# Editing an antibody Fv against UPF0434 protein IL1511

The target was UPF0434 protein IL1511 from Idiomarina loihiensis.

Target sequence (residues named without a prefix): MAIDKTTLAILACPKCKGKLTYYADKDELVCRGERLAYPIDENIPVLIADKARELSSEELEKVPS

Starting Fv (H: for heavy and L: for light, each chain numbered sequentially): VH: QVQLVESGGGVVQPGRSLRLSCAASGFTISDHSMHWVRQAPGKGLEWVAVIFSKHGFTYSVDSVKGRFTISRDNSKNTLFLQMNSLRAEDTAVYYCAKRLRGSGIHFAMDVWGQGTTVTVSS VL: QSVLTQPPSVSAAPGQKVTISCSGSSSDGILIGVSWYQQLPGTAPKLLIYDNDKRPSGIPDRFSGSKSGTSTTLGITGLQTGDEADYYCGTLELLSMTFVFGGGTKLTVL

All structures and outcomes here were computed rather than measured, and may not reflect real binding.

## Step 1: H:G104T

In terms of predicted binding, H:G104T was neither a gain nor a loss relative to the starting design. The glycine, in CDR-H3, had only grazed N43, and threonine merely brushed A2 and N43. Elsewhere, H:R101 gained a salt bridge with E42, while L:M97 lost its contact with I44. The edit was not kept.

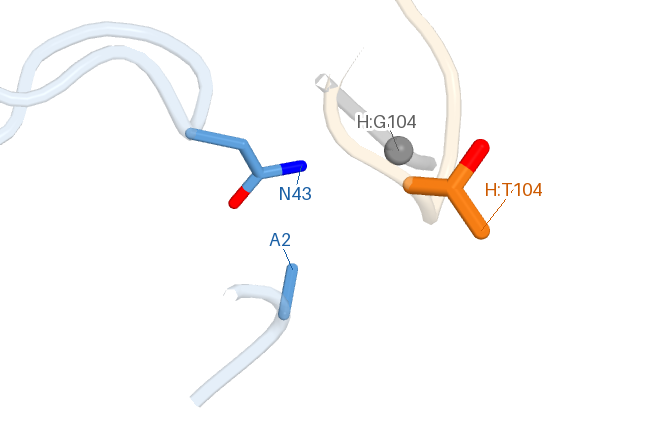
H:G104T beside A2 and N43, with the old residue in gray, the new side chain in orange and target residues in blue. In every panel, a dashed line is a polar contact in that particular model; the text follows the consensus of the predictions, so the two can differ.

## Step 2: H:G104Y

The predicted consequence of H:G104Y was preserved binding. Despite its large ring, tyrosine only skimmed E42 and N43, and L:M97 came away from V46. Extra bulk probably offered little without a surface to settle against, and the glycine stayed.

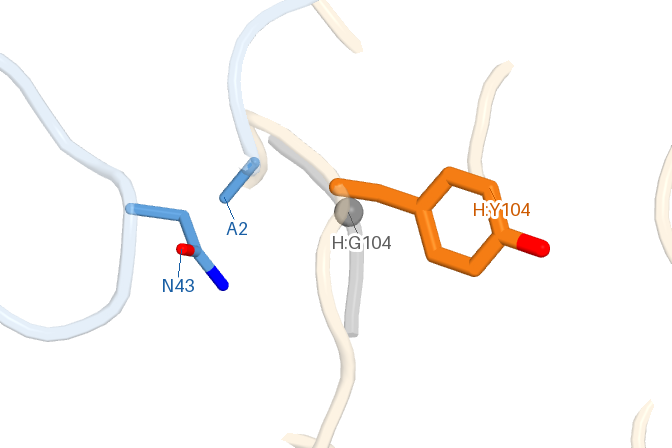
H:G104Y with target residues A2 and N43.

## Step 3: H:G104N

The H:G104N variant was expected to associate with the target as readily as the starting design. Asparagine made only glancing contact with A2 and N43, while H:K54 gained packing against D41 and L:M97 lost V46. With three different replacements tolerated, this side chain seemed to matter little. The edit was set aside.

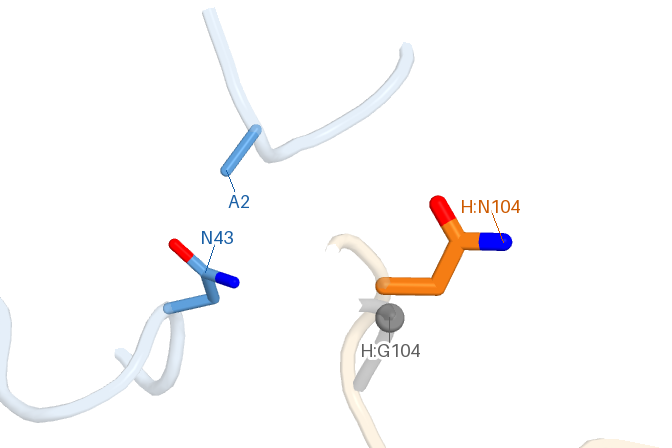
H:G104N near target residues A2 and N43.

## Step 4: L:I30V

When it came to L:I30V, modelled binding stayed where it was. In CDR-L1, isoleucine had grazed L11, whereas the smaller valine rested against the helical residue I10. A backbone hydrogen bond to N43 moved from H:G102 to H:G104, H:S33 lost its bond to E42, and L:M97 left I44. Gains and losses may have cancelled, and isoleucine was retained.

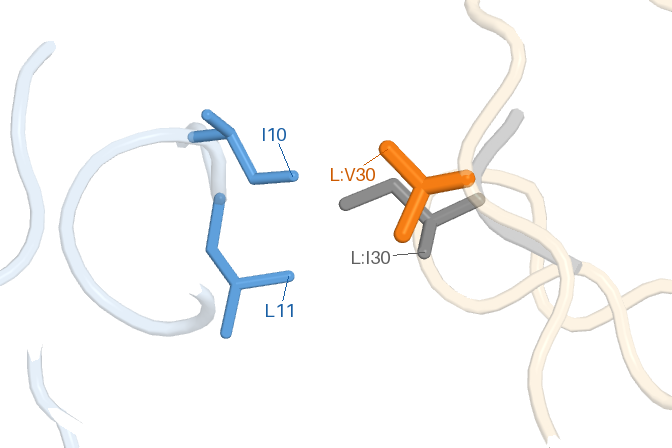
L:I30V with target residues I10 and L11.

## Step 5: H:S103D

With H:S103D, the antibody was predicted to bind just as tightly. Aspartate, like serine, made only faint contact with N43 from CDR-H3, and its charge found no partner. New packing elsewhere (H:K54 with D41, H:Y59 with K51, H:I105 with T7) brought no evident benefit, and the edit was dropped.

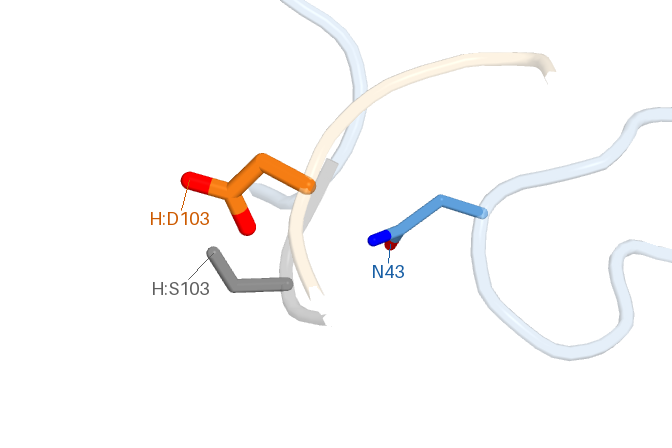
H:S103D beside target residue N43.

## Step 6: L:L94I

The computed affinity of the L:L94I variant, set against the starting design, came out even. This CDR-L3 leucine had sat loosely over a hydrophobic patch formed by L11, I44, P45 and L47. Isoleucine, the same size but differently branched, pressed against L11 and P45, and neighboring L:L95 reached A12. Possibly offsetting this, H:S33 and H:G102 lost their backbone hydrogen bonds and L:M97 lost I44. The edit was not kept.

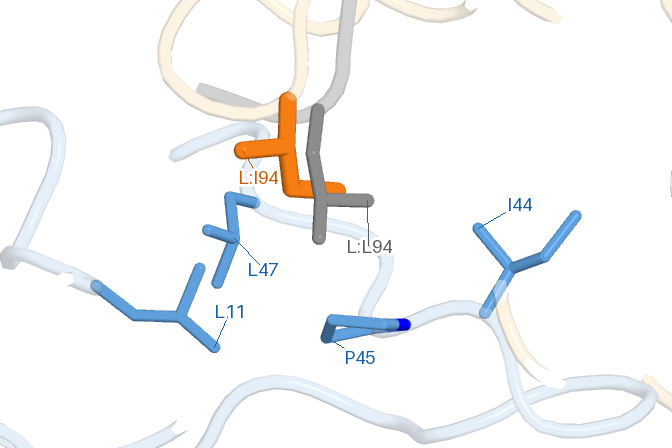
L:L94I with target residues L11, I44, P45 and L47.

## Step 7: L:M97L

For predicted binding, L:M97L was neither an advance nor a setback. Methionine in CDR-L3 had lain against I44, V46 and I48. The shorter leucine kept V46 and I48, and H:G104 gained a backbone hydrogen bond to N43. Either hydrophobic side chain appeared adequate, and the starting design remained the best design so far.

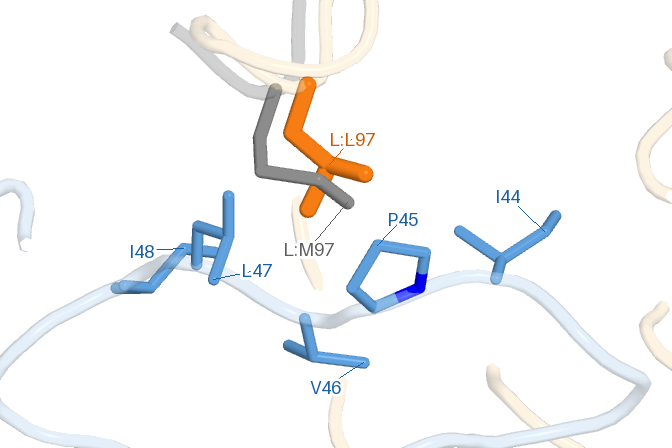
L:M97L beside the target stretch from I44 to I48.

## Step 8: L:L94Y

The predicted consequence of L:L94Y was greatly strengthened binding. Where leucine had only skimmed the hydrophobic patch, tyrosine packed against L11, P45 and L47, and H:I105 also reached T7. A broad aromatic ring can span several nonpolar side chains and often sits well against proline. That fit probably outweighed the loss of the H:S33 and H:G102 backbone hydrogen bonds and of the contact between L:M97 and I44. This variant became the best design so far.

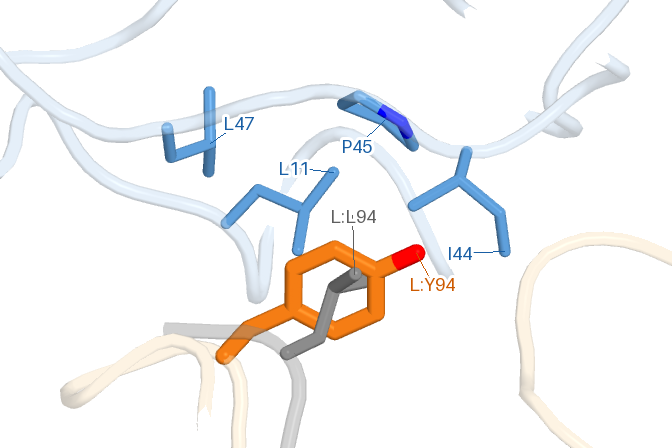
L:L94Y with target residues L11, I44, P45 and L47.

## Step 9: H:F52L

The H:F52L variant was expected to associate less readily than the best design so far. In that design, the CDR-H2 phenylalanine lay across D41, I44 and V46, but leucine held only D41. H:F57 shifted from P39 to V46, and H:I105 lost I3 and T7. New contacts from H:R99 and H:G102 apparently could not replace this nonpolar coverage, and phenylalanine stayed.

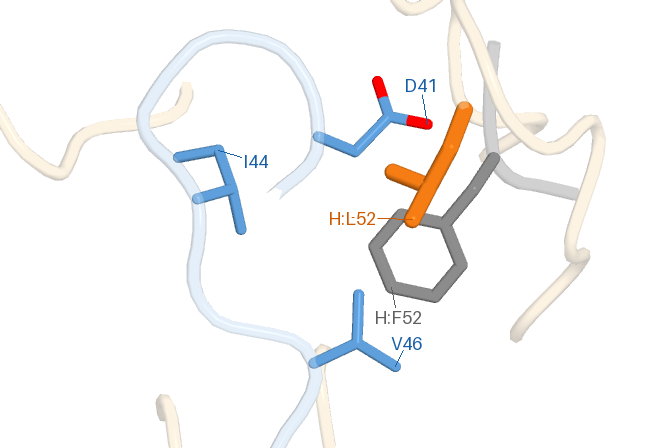
H:F52L with target residues D41, I44 and V46.

## Step 10: H:G102T

As for H:G102T, modelled binding got worse. This CDR-H3 glycine had no steady target contact, and threonine only brushed E42. H:S33 and H:S53 gained contacts with E42, but H:R99 lost its hydrogen bond to the E42 backbone, H:F52 lost I44 and H:I105 lost T7. Glycine permits backbone shapes that threonine resists, so the edit may have disturbed the loop. It was discarded.

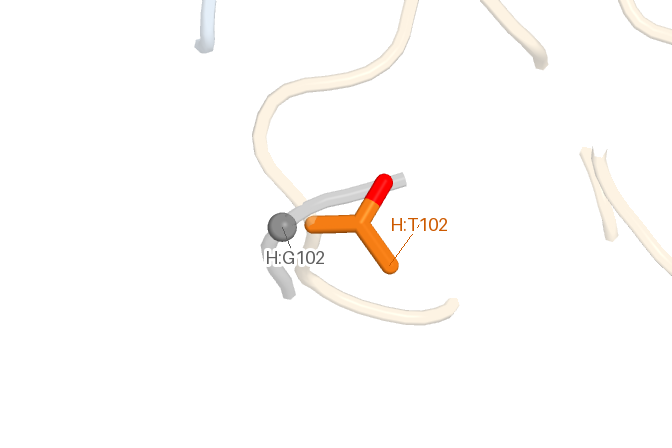
H:G102T, with no target residue close enough to be drawn.

## Step 11: H:S53A

With H:S53A, the antibody was predicted to bind slightly more tightly. This CDR-H2 residue made a backbone hydrogen bond to D41 both before and after, so the serine hydroxyl seemed dispensable. The contacts did not explain the small gain. The edit was carried forward alongside L:L94Y.

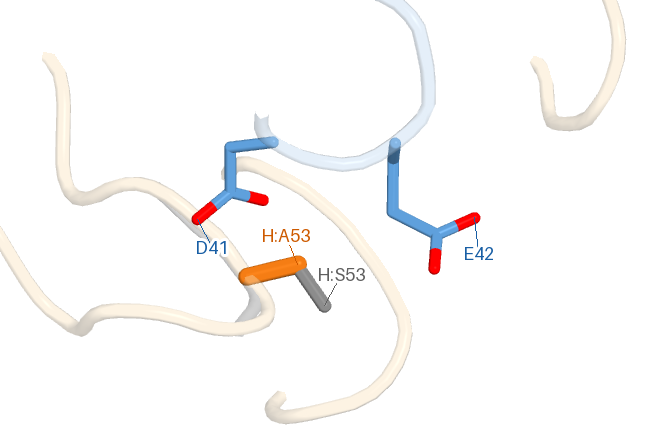
H:S53A beside target residues D41 and E42.

## Step 12: L:Y94L

The computed affinity of the L:Y94L variant, set against the best design so far, came out far behind. The restored leucine met L11 and P45 but no longer packed against L47, and H:F107 lost I44. New contacts with E42, including a salt bridge from H:R99, did not compensate. This supported the value of the ring, and tyrosine was retained.

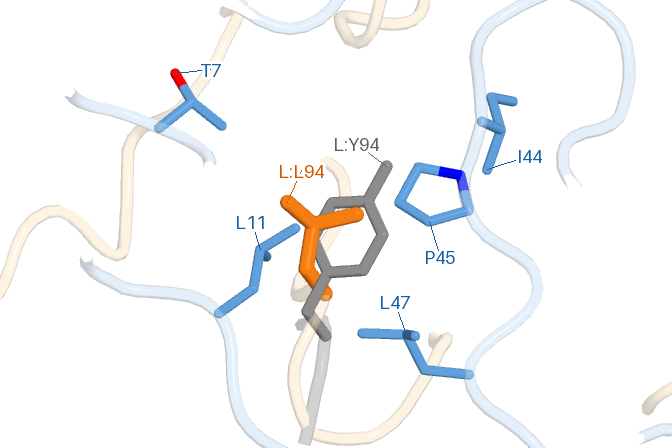
L:Y94L with target residues T7, L11, I44, P45 and L47.

## Step 13: H:F52L

In terms of predicted binding, H:F52L, now tried with H:A53 present, was a setback from the best design so far. Leucine again kept D41 while giving up I44 and V46. L:M97 and H:F57 picked up those residues, but H:F57 lost P39, H:Y59 lost I48 and L:Y94 lost P45. The repeated result suggested that neighbors could not stand in for the phenylalanine, which stayed.

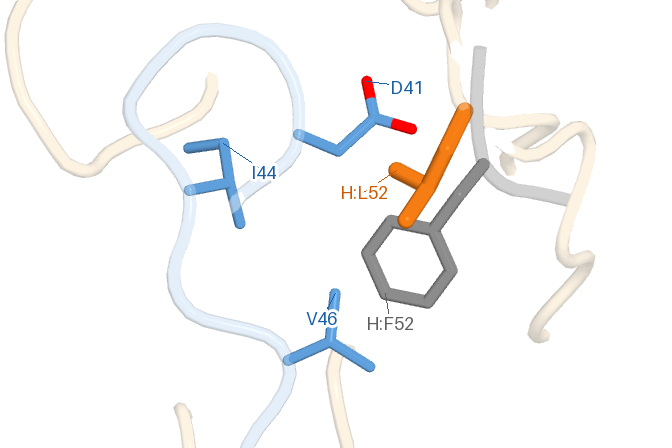
H:F52L near target residues D41, I44 and V46.

## Step 14: H:R99F

The expected consequence of H:R99F was weakened binding. The CDR-H3 arginine had both leaned on I44 and hydrogen-bonded to the E42 backbone. Phenylalanine preserved the packing, but its ring could not donate that bond. H:F52 and H:F107 also lost I44, and H:I105 lost T7, despite new contacts elsewhere with E42, N43 and I10. Arginine was kept; its nonpolar stem and polar tip probably suited this mixed surface.

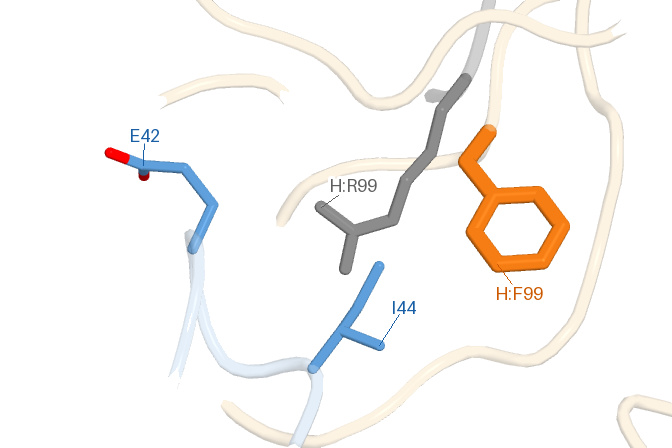
H:R99F with target residues E42 and I44.

## Step 15: H:K54L

The H:K54L variant was predicted to associate as readily as the best design so far. The backbone hydrogen bond from this CDR-H2 position to D41 survived, suggesting that lysine's charge contributed little. Elsewhere, H:I105 traded I3 for L11 and L:L92 lost I44. The edit was not adopted.

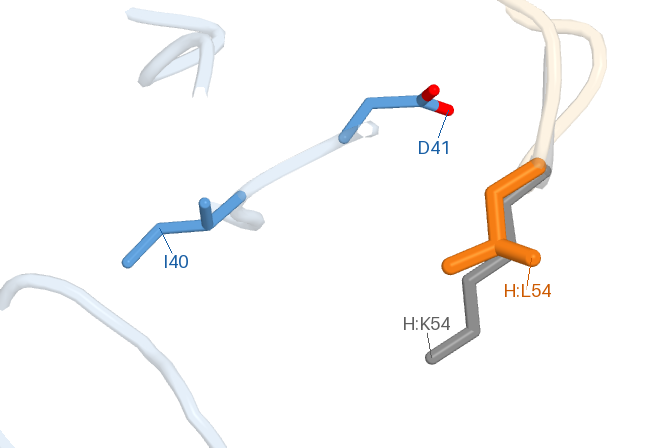
H:K54L beside target residues I40 and D41.

## Step 16: L:Y94M

When it came to L:Y94M, modelled binding got much worse. Methionine reached L11, P45 and L47 just as tyrosine had, so its partners alone did not explain the drop. A flexible chain may have covered them less well than a rigid ring. H:I105 also lost T7, L:I32 lost I10 and L:L92 lost I44, although the heavy chain gained contacts with E42 and V46. Tyrosine stayed.

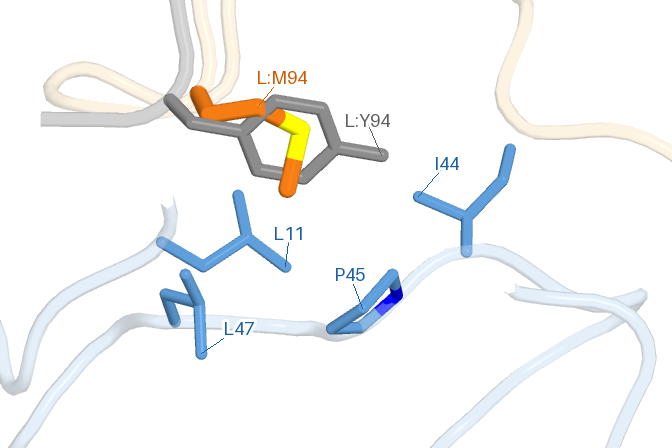
L:Y94M with target residues L11, I44, P45 and L47.

## Step 17: L:I30W

With L:I30W, the antibody was expected to bind just as tightly. Isoleucine had by now settled against I10, whereas tryptophan lay on L11 and A12. Nearby L:I32 likewise moved from I10 to L11. CDR-L1 seemed to exchange one nonpolar foothold for another, and the edit was left out.

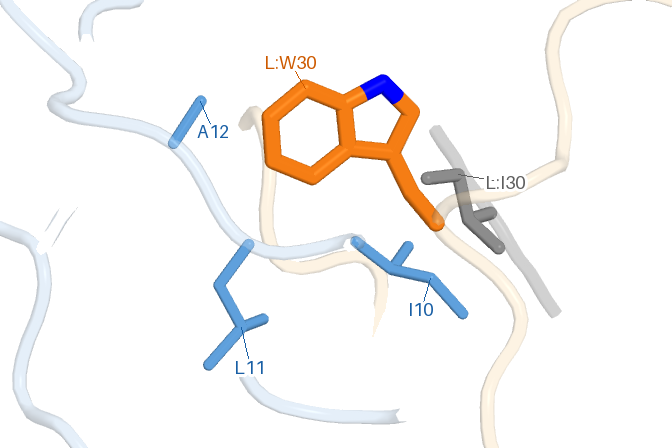
L:I30W with target residues I10, L11 and A12.

## Step 18: H:H106N

The computed affinity of the H:H106N variant, set against the best design so far, came out ahead. Histidine and asparagine both only grazed I44, but the adjacent H:I105 gained packing against L11. The benefit was probably indirect, with the smaller residue letting CDR-H3 settle against the target. The edit was kept.

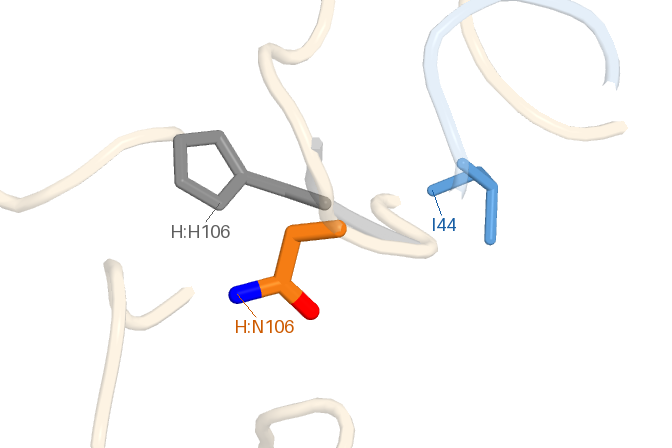
H:H106N beside target residue I44.

## The design with L:L94Y, H:S53A and H:H106N

The best design overall carried these three edits and was predicted to bind far better than the start, with a confidently modelled interface.

Final sequence: VH: QVQLVESGGGVVQPGRSLRLSCAASGFTISDHSMHWVRQAPGKGLEWVAVIFAKHGFTYSVDSVKGRFTISRDNSKNTLFLQMNSLRAEDTAVYYCAKRLRGSGINFAMDVWGQGTTVTVSS VL: QSVLTQPPSVSAAPGQKVTISCSGSSSDGILIGVSWYQQLPGTAPKLLIYDNDKRPSGIPDRFSGSKSGTSTTLGITGLQTGDEADYYCGTLEYLSMTFVFGGGTKLTVL

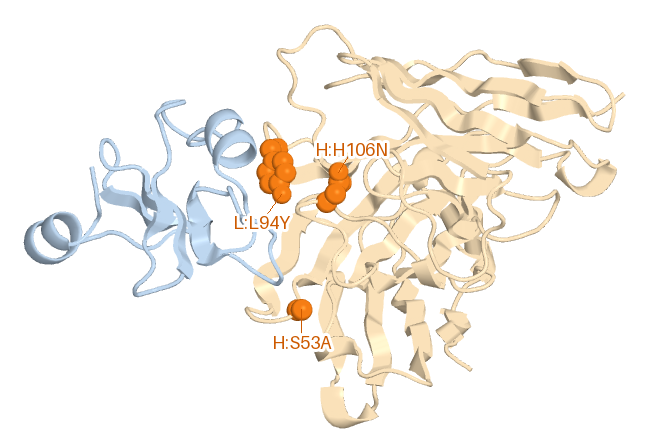
The whole final complex, with the target in pale blue, the antibody in pale orange and the side chains changed by L:L94Y, H:S53A and H:H106N as orange spheres.

## What the predictions favored

Above all, the predictions favored tyrosine at L:94, covering L11, P45 and L47. Phenylalanine at H:52 spanned D41, I44 and V46, and arginine at H:99 combined packing against I44 with a hydrogen bond to the E42 backbone. Hydrophobic H:I105 lay against I3, T7, L11 and P45, apparently helped by asparagine at H:106.

Around this core, H:A53, H:K54 and H:H55 held D41 through backbone hydrogen bonds, with alanine slightly preferred to serine at H:53. H:H55 also bonded to D41 through its side chain, and H:R101 formed a salt bridge with E42. Aromatic H:F57, H:Y59 and H:F107 and aliphatic L:I32, L:L92 and L:M97 completed the packing, although of these only L:M97 was varied.

The predictions disfavored replacing the rings at L:94 and H:52 with the aliphatic side chains tried, removing the polar tip at H:99, and putting threonine in place of H:G102. The substitutions at H:54, H:103, H:104, L:30 and L:97 made little difference. Overall, the favored binder covered the target's hydrophobic surface with well-placed rings while keeping hydrogen bonds to the loop at D41 and E42.